Q: Which surface does this nanobody cover? The target is the alpha subunit of phenylalanyl-tRNA synthetase from the Bacteroidota/Chlorobiota group, possibly only one domain of it, and both chains are numbered sequentially.
Target sequence: MKKDIEFPQIENVFVTIAKNEEKDMWQVYLLNRHQEQLDTVMVTSKGYGKKGGKEQKTSVLRHMIPQIEPGEYALIEPIDQQVFHLNNEYWVSFFIKGQLYDKKYIFVPETIIQDNLSFIKELGMQGVLHQ
Starting nanobody: QVQLQESGGGLVQAGGSLRLSCAASGRLNSNSVMGWFRQAPGKEREFVAAIYLEDDETNYADSVKGRFTISRDNAKNTVYLQMNSLKPEDTAVYYCAAIYYSSRSYAQAYWGQGTQVTVSS

In silico complex, binder last:
């Protein structure tokens, strides 16, 4: 018999897909609303799903952000609205004081719609926030 | 379980080169990342370089870009760090790390014992 392994959980670290009205583009950001610095932030992004009954996948993209201070944010990547019909997955990991944390953020199809937008104060942009 | 064995550390004069090796034993998956961190006395452990096992994509800390190169040998599950143009500021214990990303959306870090790199001026 094997005990369940409890993995570290983190709150108040968010991924958001936000509209930059000045540049007329959508952008993906990581927001650190946690009280501690995030170190060695690694993000792997990929899209997957079906279009017309056929499997569709995007390229896998990777980003490394050395650190994100409490209350700060970082741009991950631009995102084309032509992929909003897919699952858009952001697998994020980072260290807080030497302890590894990770979380997978998945924006399912129809998540990025006008009715779901809210104001993201750190960015000054409308976006969809994923917790 | 993953075990990591570093080798290649030592003493070198500024401007010199060293090559570190890290052999991994145990199971890593294609989602795993291998890399190098370092820790100087009295400082926090910091990221140096990483290589993603799925596609060999690499990332580097700004302080080492252009001087250090991470690579690997797929057949041996071994990662290398070629360190050129070494500076006294590169003096640290260098740790090999593996970050295993399971299909259950969790990650686990494995660390080697570390190898000392000392760059004299």
């Amino acid at each position: 018999m094997k005990k369940d392994i409890e993995f570290p959980q983190i709150e108040n670290v968010f991924v958001t897909i936000a509209k930059n009205e000045e540049k007329d583009m959508w952008q993906v950001y990581l927001l650190n609303r946690h009280q501690e610095q995030l170190d060695t932030v690694m993000v792997t992004s990929k899209g997957y799903g079906k279009k017309g009954g056929k499997e569709q996948k995007t390229s896998v993209l990777r980003h490394m952000i050395p650190q994100i201070e409490p209350g700060e944010y970082a741009l991950i990547e631009p995102i084309d609205q032509q992929v909003f019909h897919l699952n858009n997955e952001y697998w994020v990991s980072f260290f807080i004081k030497g302890q590894l944390y990770d979380k997978k953020y998945i924006f399912v199809p129809e998540t990025i719609i006008q009715d779901n937008l809210s104001f993201i104060k750190e960015l000054g942009m409308q976006g969809v926030l994923h917790q | 379980q993953v075990q990591l064995q570093e080798s290649g550390g030592g003493l070198v004069q500024a401007g010199g080169s060293l090559r570190l090796s890290c052999a991994a034993s145990g199971r890593l998956n294609s989602n795993s990342v291998m890399g190098w961190f370092r820790q100087a006395p009295g400082k926090e452990r910091e990221f140096v370089a990483a290589i993603y096992l799925e596609d060999d994509e690499t990332n580097y800390a700004d302080s080492v870009k252009g001087r250090f190169t991470i690579s690997r040998d797929n057949a041996k599950n071994t990662v290398y760090l070629q360190m050129n143009s070494l500076k006294p500021e590169d003096t640290a214990v260098y740790y090999c790390a593996a970050i295993y990303y399971s299909s259950r959306s969790y990650a686990q870090a494995y660390w080697g014992q570390g190898t000392q790199v000392t760059v004299s001026s």

A: It covers a patch built mostly from strands of the target. Target residues M42, M64, W91, F95 and L100 give it greasy and aromatic ground, K46, R62 and K104 add positive charge, and D102 is an acid. F7, T40 and V60 contribute from loops. On the binder, the CDR2 acids E54, D55 and E57 all form salt bridges with target R62, while Y52 packs against it. CDR3 lies over W91, S93, F95, L100, D102 and K104, and framework residues F37, F47 and W111 add hydrophobic contacts with T40, M64 and F95. All of this is modelled: structures and outcomes alike come from computation, and nobody has measured binding.

Q: Start with CDR2. What is the effect of D55→V on affinity for the target?

A: Affinity is predicted to decrease, so the starting design remains the incumbent. D55 forms a salt bridge with target R62; V55 has no lasting contact with the target. The binder also shifts, and E57 loses its own salt bridge with R62. A likely reason is that valine has no charge to offer an arginine.

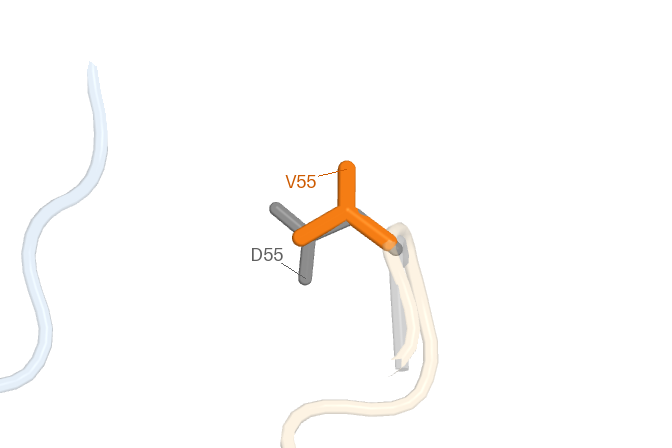
The D55→V mutation in close-up, with the old side chain gray, the new one orange and target residues blue, though none is close enough to be drawn. Here and below, any dashes link polar atoms that lie close in one sampled model; the description keeps to bonds found in a majority of the models.

Q: In CDR3, A107 sits against target L100 and D102, and its backbone hydrogen-bonds to D102. Does A107→I improve affinity?

A: No, predicted affinity drops, and by a large margin. The incumbent stands. With I107 the model finds no placement it can trust, so there are no new contacts to interpret. One inference is that the bulkier isoleucine doesn't fit where a small alanine did.

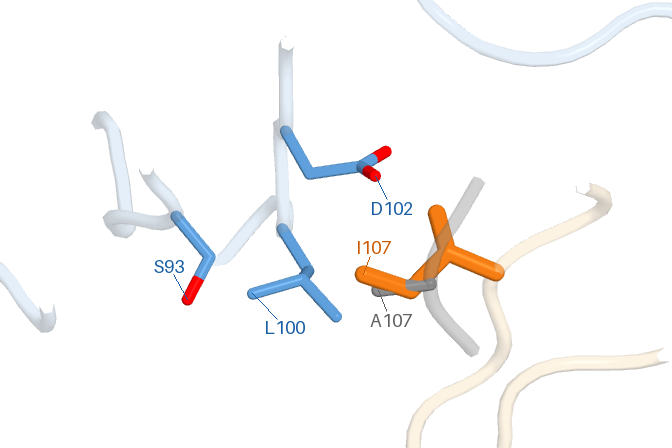
The A107→I mutation laid onto the earlier design's pose, with target residues S93, L100 and D102.

Q: Next, two neighbours in CDR3 change together, S105→D/Y106→G. Does the pair tend to improve binding or spoil it?

A: It tends to improve it, according to the prediction, and both mutations are carried into the new incumbent. The contacts don't explain why. S105 gives up a hydrogen bond and packing with target K104, and D105 gains no steady contact in return. Y106 had packed on F7 and hydrogen-bonded to D102 through its backbone; G106 only grazes D102. An acid near the positive K104 may help through longer-range attraction, but that is a guess, and the two mutations can't be credited separately.

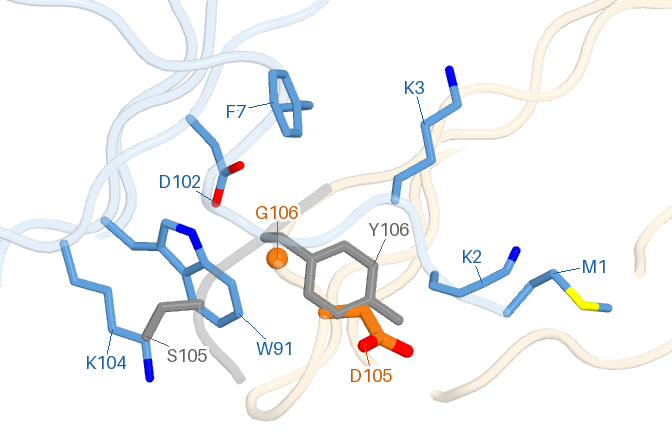
The S105→D/Y106→G pair, with target residues M1, K2, K3, F7, W91, D102 and K104.

Q: Back in CDR2, E54 holds a salt bridge with target R62. Does E54→L improve complementarity at the interface?

A: No, binding is predicted to worsen greatly, and the incumbent is kept. The model can't place the leucine variant reliably, so what L54 would touch is unknown. The plain inference is that an uncharged, greasy side chain can't replace an acid facing an arginine.

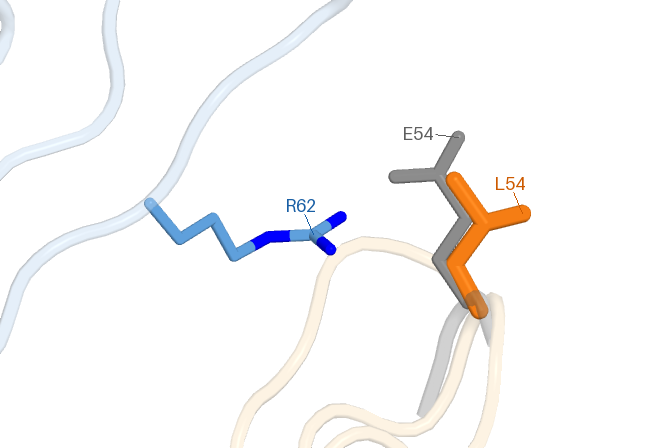
The E54→L mutation laid onto the earlier design's pose, with target residue R62.

Q: E57 both packs on R62 and forms a salt bridge with it. Is E57→D, which keeps the charge but shortens the side chain, an improvement or a regression?

A: An improvement, by prediction, and D57 joins the incumbent. D57 still packs on R62, though the salt bridge is no longer seen in this model. Around it, Y52 now also packs on target M42, E54 gains a salt bridge with K46, and I99 moves from F95 to L100. The shorter acid may let its CDR2 neighbours settle better against the target's positive residues.

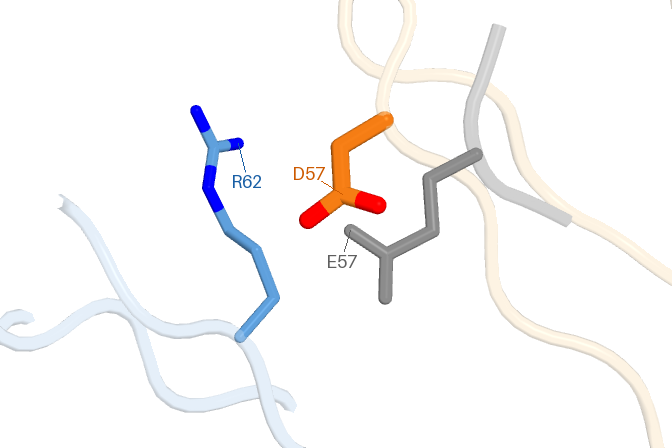
The E57→D mutation, with target residue R62.

Q: Now reverse the charge at that position. Does binding get worse or better with D57→K?

A: Worse, most likely, and by a wide margin in the prediction. D57 stays in the incumbent. K57 loses the packing on R62 and finds no lasting partner, the binder shifts, and E54 loses its salt bridge with K46. Y101 also comes away from D102, although I99 returns to F95. Lysine and arginine are both positive, so repulsion is a reasonable inference.

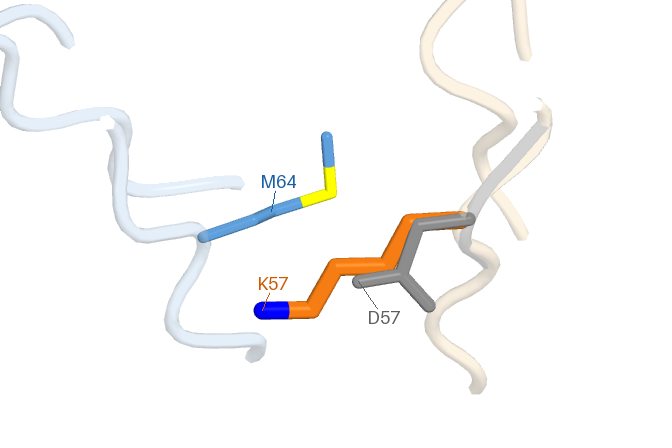
The D57→K mutation, with target residue M64.

Q: Y52 packs on target M42 and R62. What does Y52→I do to affinity?

A: Affinity is predicted to decrease sharply, and the incumbent stays as it was. I52 keeps M42 but loses R62. The pose moves, E54 drops its salt bridge with K46, and a new contact between A109 and L100 doesn't make up for it. Isoleucine lacks the flat aromatic ring that can lie against an arginine, which may be the cost here.

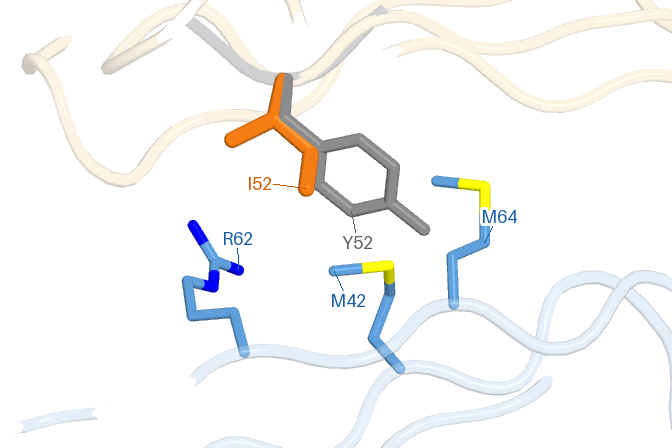
The Y52→I mutation, with target residues M42, R62 and M64.

Q: D57→N keeps the size of the side chain almost unchanged and removes only the charge. Does it improve affinity?

A: No, predicted affinity drops heavily, and D57 is retained. N57 leaves R62 and just brushes M64. The binder shifts, E54 loses K46, D55 loses its salt bridge with R62, and Y101 leaves D102. I99 and A109 pick up F95 and L100, without rescuing the result. Because asparagine and aspartate are so alike in size, the negative charge itself seems to matter.

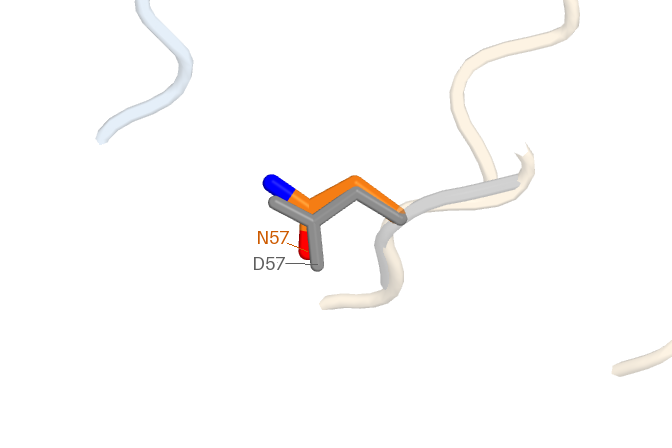
The D57→N mutation, with no target residue close enough to be drawn.

Q: V33 in CDR1 has only a marginal contact with target M42. Does V33→I tend to improve binding or spoil it?

A: It tends to spoil it, in the prediction, so V33 stays. I33 does pack on M42, yet the variant ranks below the incumbent. The contacts give no cause; slight crowding from the larger side chain is one possibility.

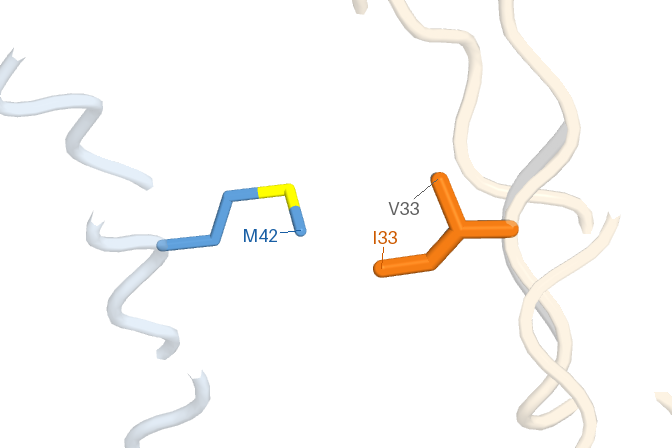
The V33→I mutation, with target residue M42.

Q: Y101 in CDR3 packs on W91, S93 and D102 and hydrogen-bonds to S93. Does Y101→R improve complementarity?

A: Yes, binding is predicted to improve, and R101 enters the incumbent. R101 itself keeps only the packing on W91. Elsewhere I99 regains F95, A109 packs on L100, and S103 hydrogen-bonds to K104, while Y52 loses M42 and the backbone of A107 loses its hydrogen bond to D102. Arginine can stack on a tryptophan and also carries a charge that suits nearby D102, which may be why it does well, though the contact changes are mixed.

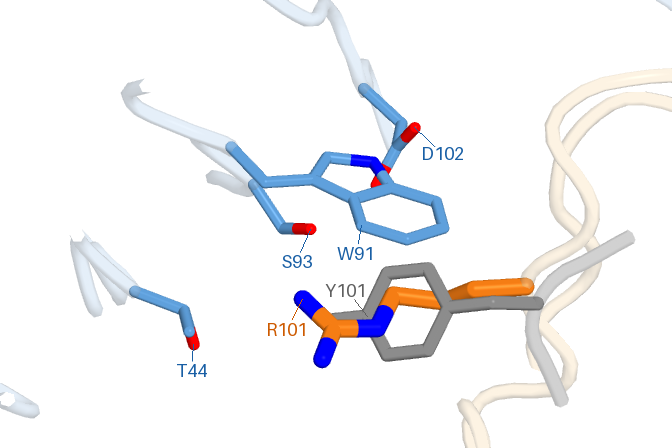
The Y101→R mutation, with target residues T44, W91, S93 and D102.

Q: A107 still packs on D102. Is A107→N, a polar replacement, an improvement or a regression over the incumbent?

A: A regression, and a large one by prediction; A107 is kept. On paper N107 gains, since it packs on D102 and hydrogen-bonds to it, and R101 forms a salt bridge with D102 as well. S103 loses its bond to K104. Like isoleucine earlier, asparagine is larger than alanine, so tight space is an inference that fits both results.

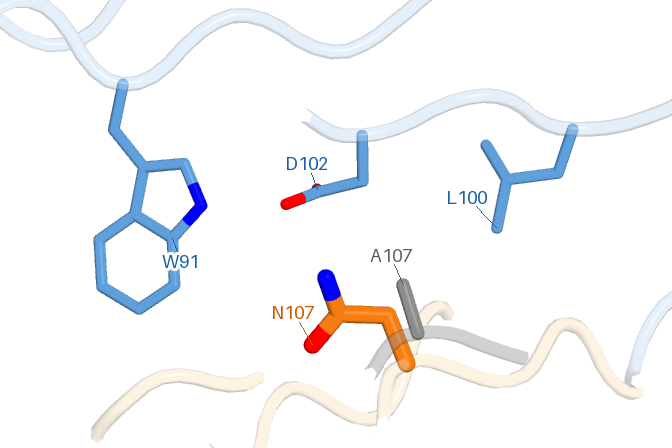
The A107→N mutation, with target residues W91, L100 and D102.

Q: E54 now has salt bridges with both K46 and R62. With the incumbent changed, does E54→L make binding worse or better?

A: Worse, most likely, and again by a large predicted margin. E54 remains. This time the model does place the variant: L54 scarcely meets R62, both salt bridges are gone, and the pose shifts. V33 gains M42 and M64 and F37 gains F95, but N31 loses W91, and F37 and F47 both lose T40. The loss of negative charge opposite two positive residues is the likeliest reason.

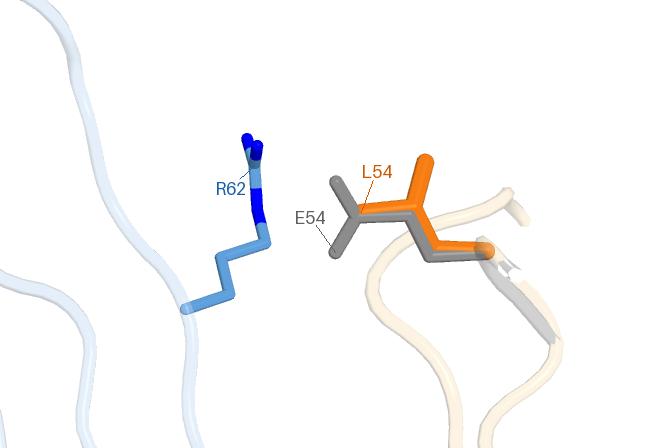
The E54→L mutation in the later incumbent, with target residue R62.

Q: S102 lies beside R101 and has little to do with W91. What is the effect of S102→P on affinity?

A: No discernible effect is predicted, and the incumbent keeps S102. P102 has no steady contact with the target. R101 gains a salt bridge with D102, while I99 loses F95 and S103 loses its hydrogen bond to K104. These gains and losses may roughly cancel.

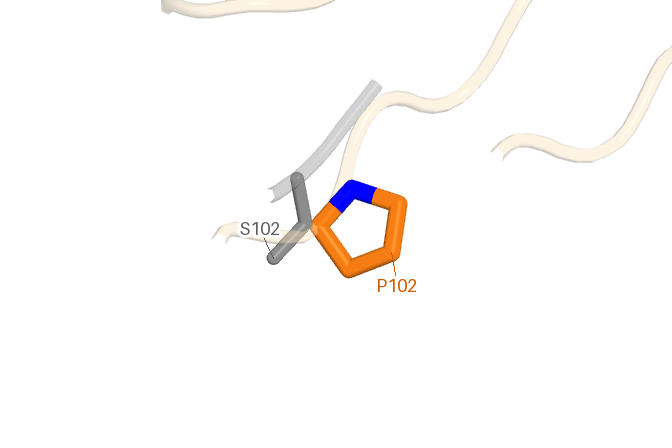
The S102→P mutation, with no target residue close enough to be drawn.

Q: Does R101→S, which cuts that side chain short, improve affinity?

A: No, predicted affinity falls a long way, and R101 stays. S101 exchanges packing on W91 for a hydrogen bond to D102. N31 also loses W91, I99 loses F95, and S103 loses K104. Serine is probably too small to cover the tryptophan as arginine or tyrosine can.

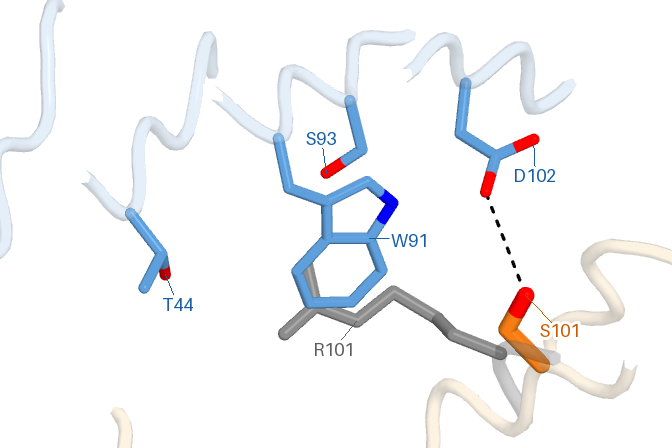
The R101→S mutation, with target residues T44, W91, S93 and D102.

Q: N31 in CDR1 packs on W91, and R104 in CDR3 lies near F7 with little contact. Does N31→M/R104→L tend to improve binding or spoil it?

A: It tends to spoil it, by prediction, and neither mutation is adopted. M31 still packs on W91, and L104 has no steady partner. R101 gains a salt bridge with D102, but E54 loses K46, I99 loses F95 and S103 loses K104. The lost contacts fit the result, but the round can't say which mutation is responsible.

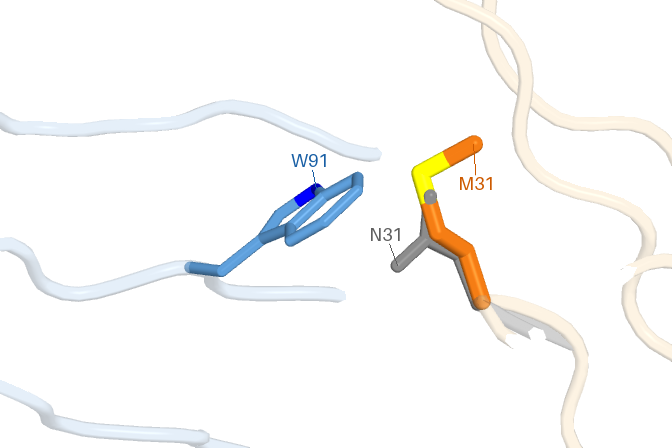
The N31→M mutation from the N31→M/R104→L pair, with target residue W91.

Q: Does N31→S/Y52→F improve complementarity at the interface?

A: No, binding is predicted to worsen greatly, so N31 and Y52 both remain. S31 still packs on W91 and F52 still packs on R62. The one recorded loss is the salt bridge between E54 and K46, which seems a thin explanation for so large a drop. The blame can't be divided between the two.

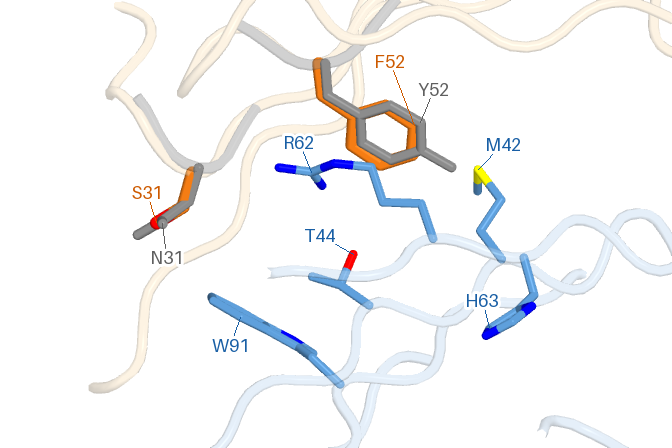
The N31→S/Y52→F pair, with target residues M42, T44, R62, H63 and W91.

Q: Is Y52→F/R101→A an improvement or a regression over the incumbent?

A: A regression, again a large one by prediction, and the incumbent is unchanged. The model offers no dependable pose, so contacts for F52 and A101 can't be read. Alanine is too short to replace arginine's reach over W91, which may contribute, but the pair doesn't isolate it.

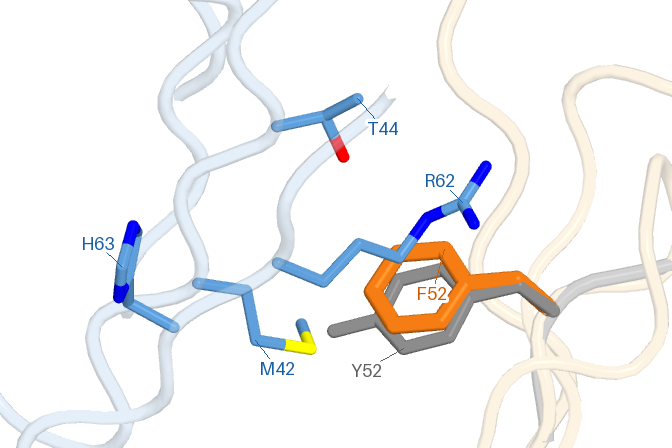
The Y52→F mutation from the Y52→F/R101→A pair, laid onto the earlier design's pose, with target residues M42, T44, R62 and H63.

Q: Which design stands as the best overall?

A: The incumbent carrying S105→D/Y106→G, E57→D and Y101→R, which is predicted to be far better than the starting design. In its final model D57 has a salt bridge with R62 as well as packing on it.
Best design: QVQLQESGGGLVQAGGSLRLSCAASGRLNSNSVMGWFRQAPGKEREFVAAIYLEDDDTNYADSVKGRFTISRDNAKNTVYLQMNSLKPEDTAVYYCAAIYRSSRDGAQAYWGQGTQVTVSS

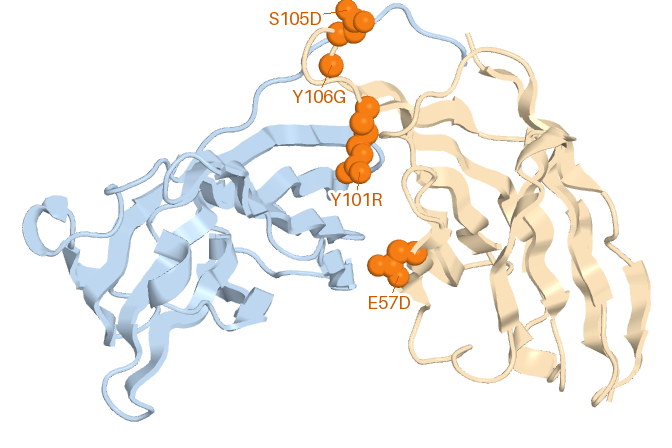
The whole final complex, with the target pale blue, the binder pale orange and the side chains that differ from the start as orange spheres.

Q: So what does this target want from a binder?

A: The predictions favor negative charge from CDR2 facing R62 and K46. Position 54 wants its glutamate, as leucine fails badly in two different incumbents, and position 55 does better with aspartate than valine. Position 57 favors aspartate over glutamate, and either over asparagine or lysine. Position 52 wants an aromatic rather than isoleucine; whether tyrosine's hydroxyl matters is open, because phenylalanine was tried only alongside other mutations.

In CDR3, position 101 needs a side chain that reaches W91: arginine ranks above tyrosine, and serine is far worse. Position 107 should stay small, since both isoleucine and asparagine do great harm even though the latter gains a hydrogen bond. Aspartate at 105 with glycine at 106 is favored as a pair, with no way to split the credit. Position 102 tolerates proline.

In CDR1, valine at 33 is preferred to isoleucine. Asparagine at 31 looks worth keeping, but its replacements were only tested in pairs. F37, F47, I99, A109 and W111 supply the greasy contacts with T40, M64, F95 and L100, and N59 also packs on M64; none of these was varied, so their importance is inferred from contacts alone. What to avoid is losing or reversing the CDR2 charge, adding bulk at 107, and trusting a new contact by itself, because several variants gain one and still rank lower.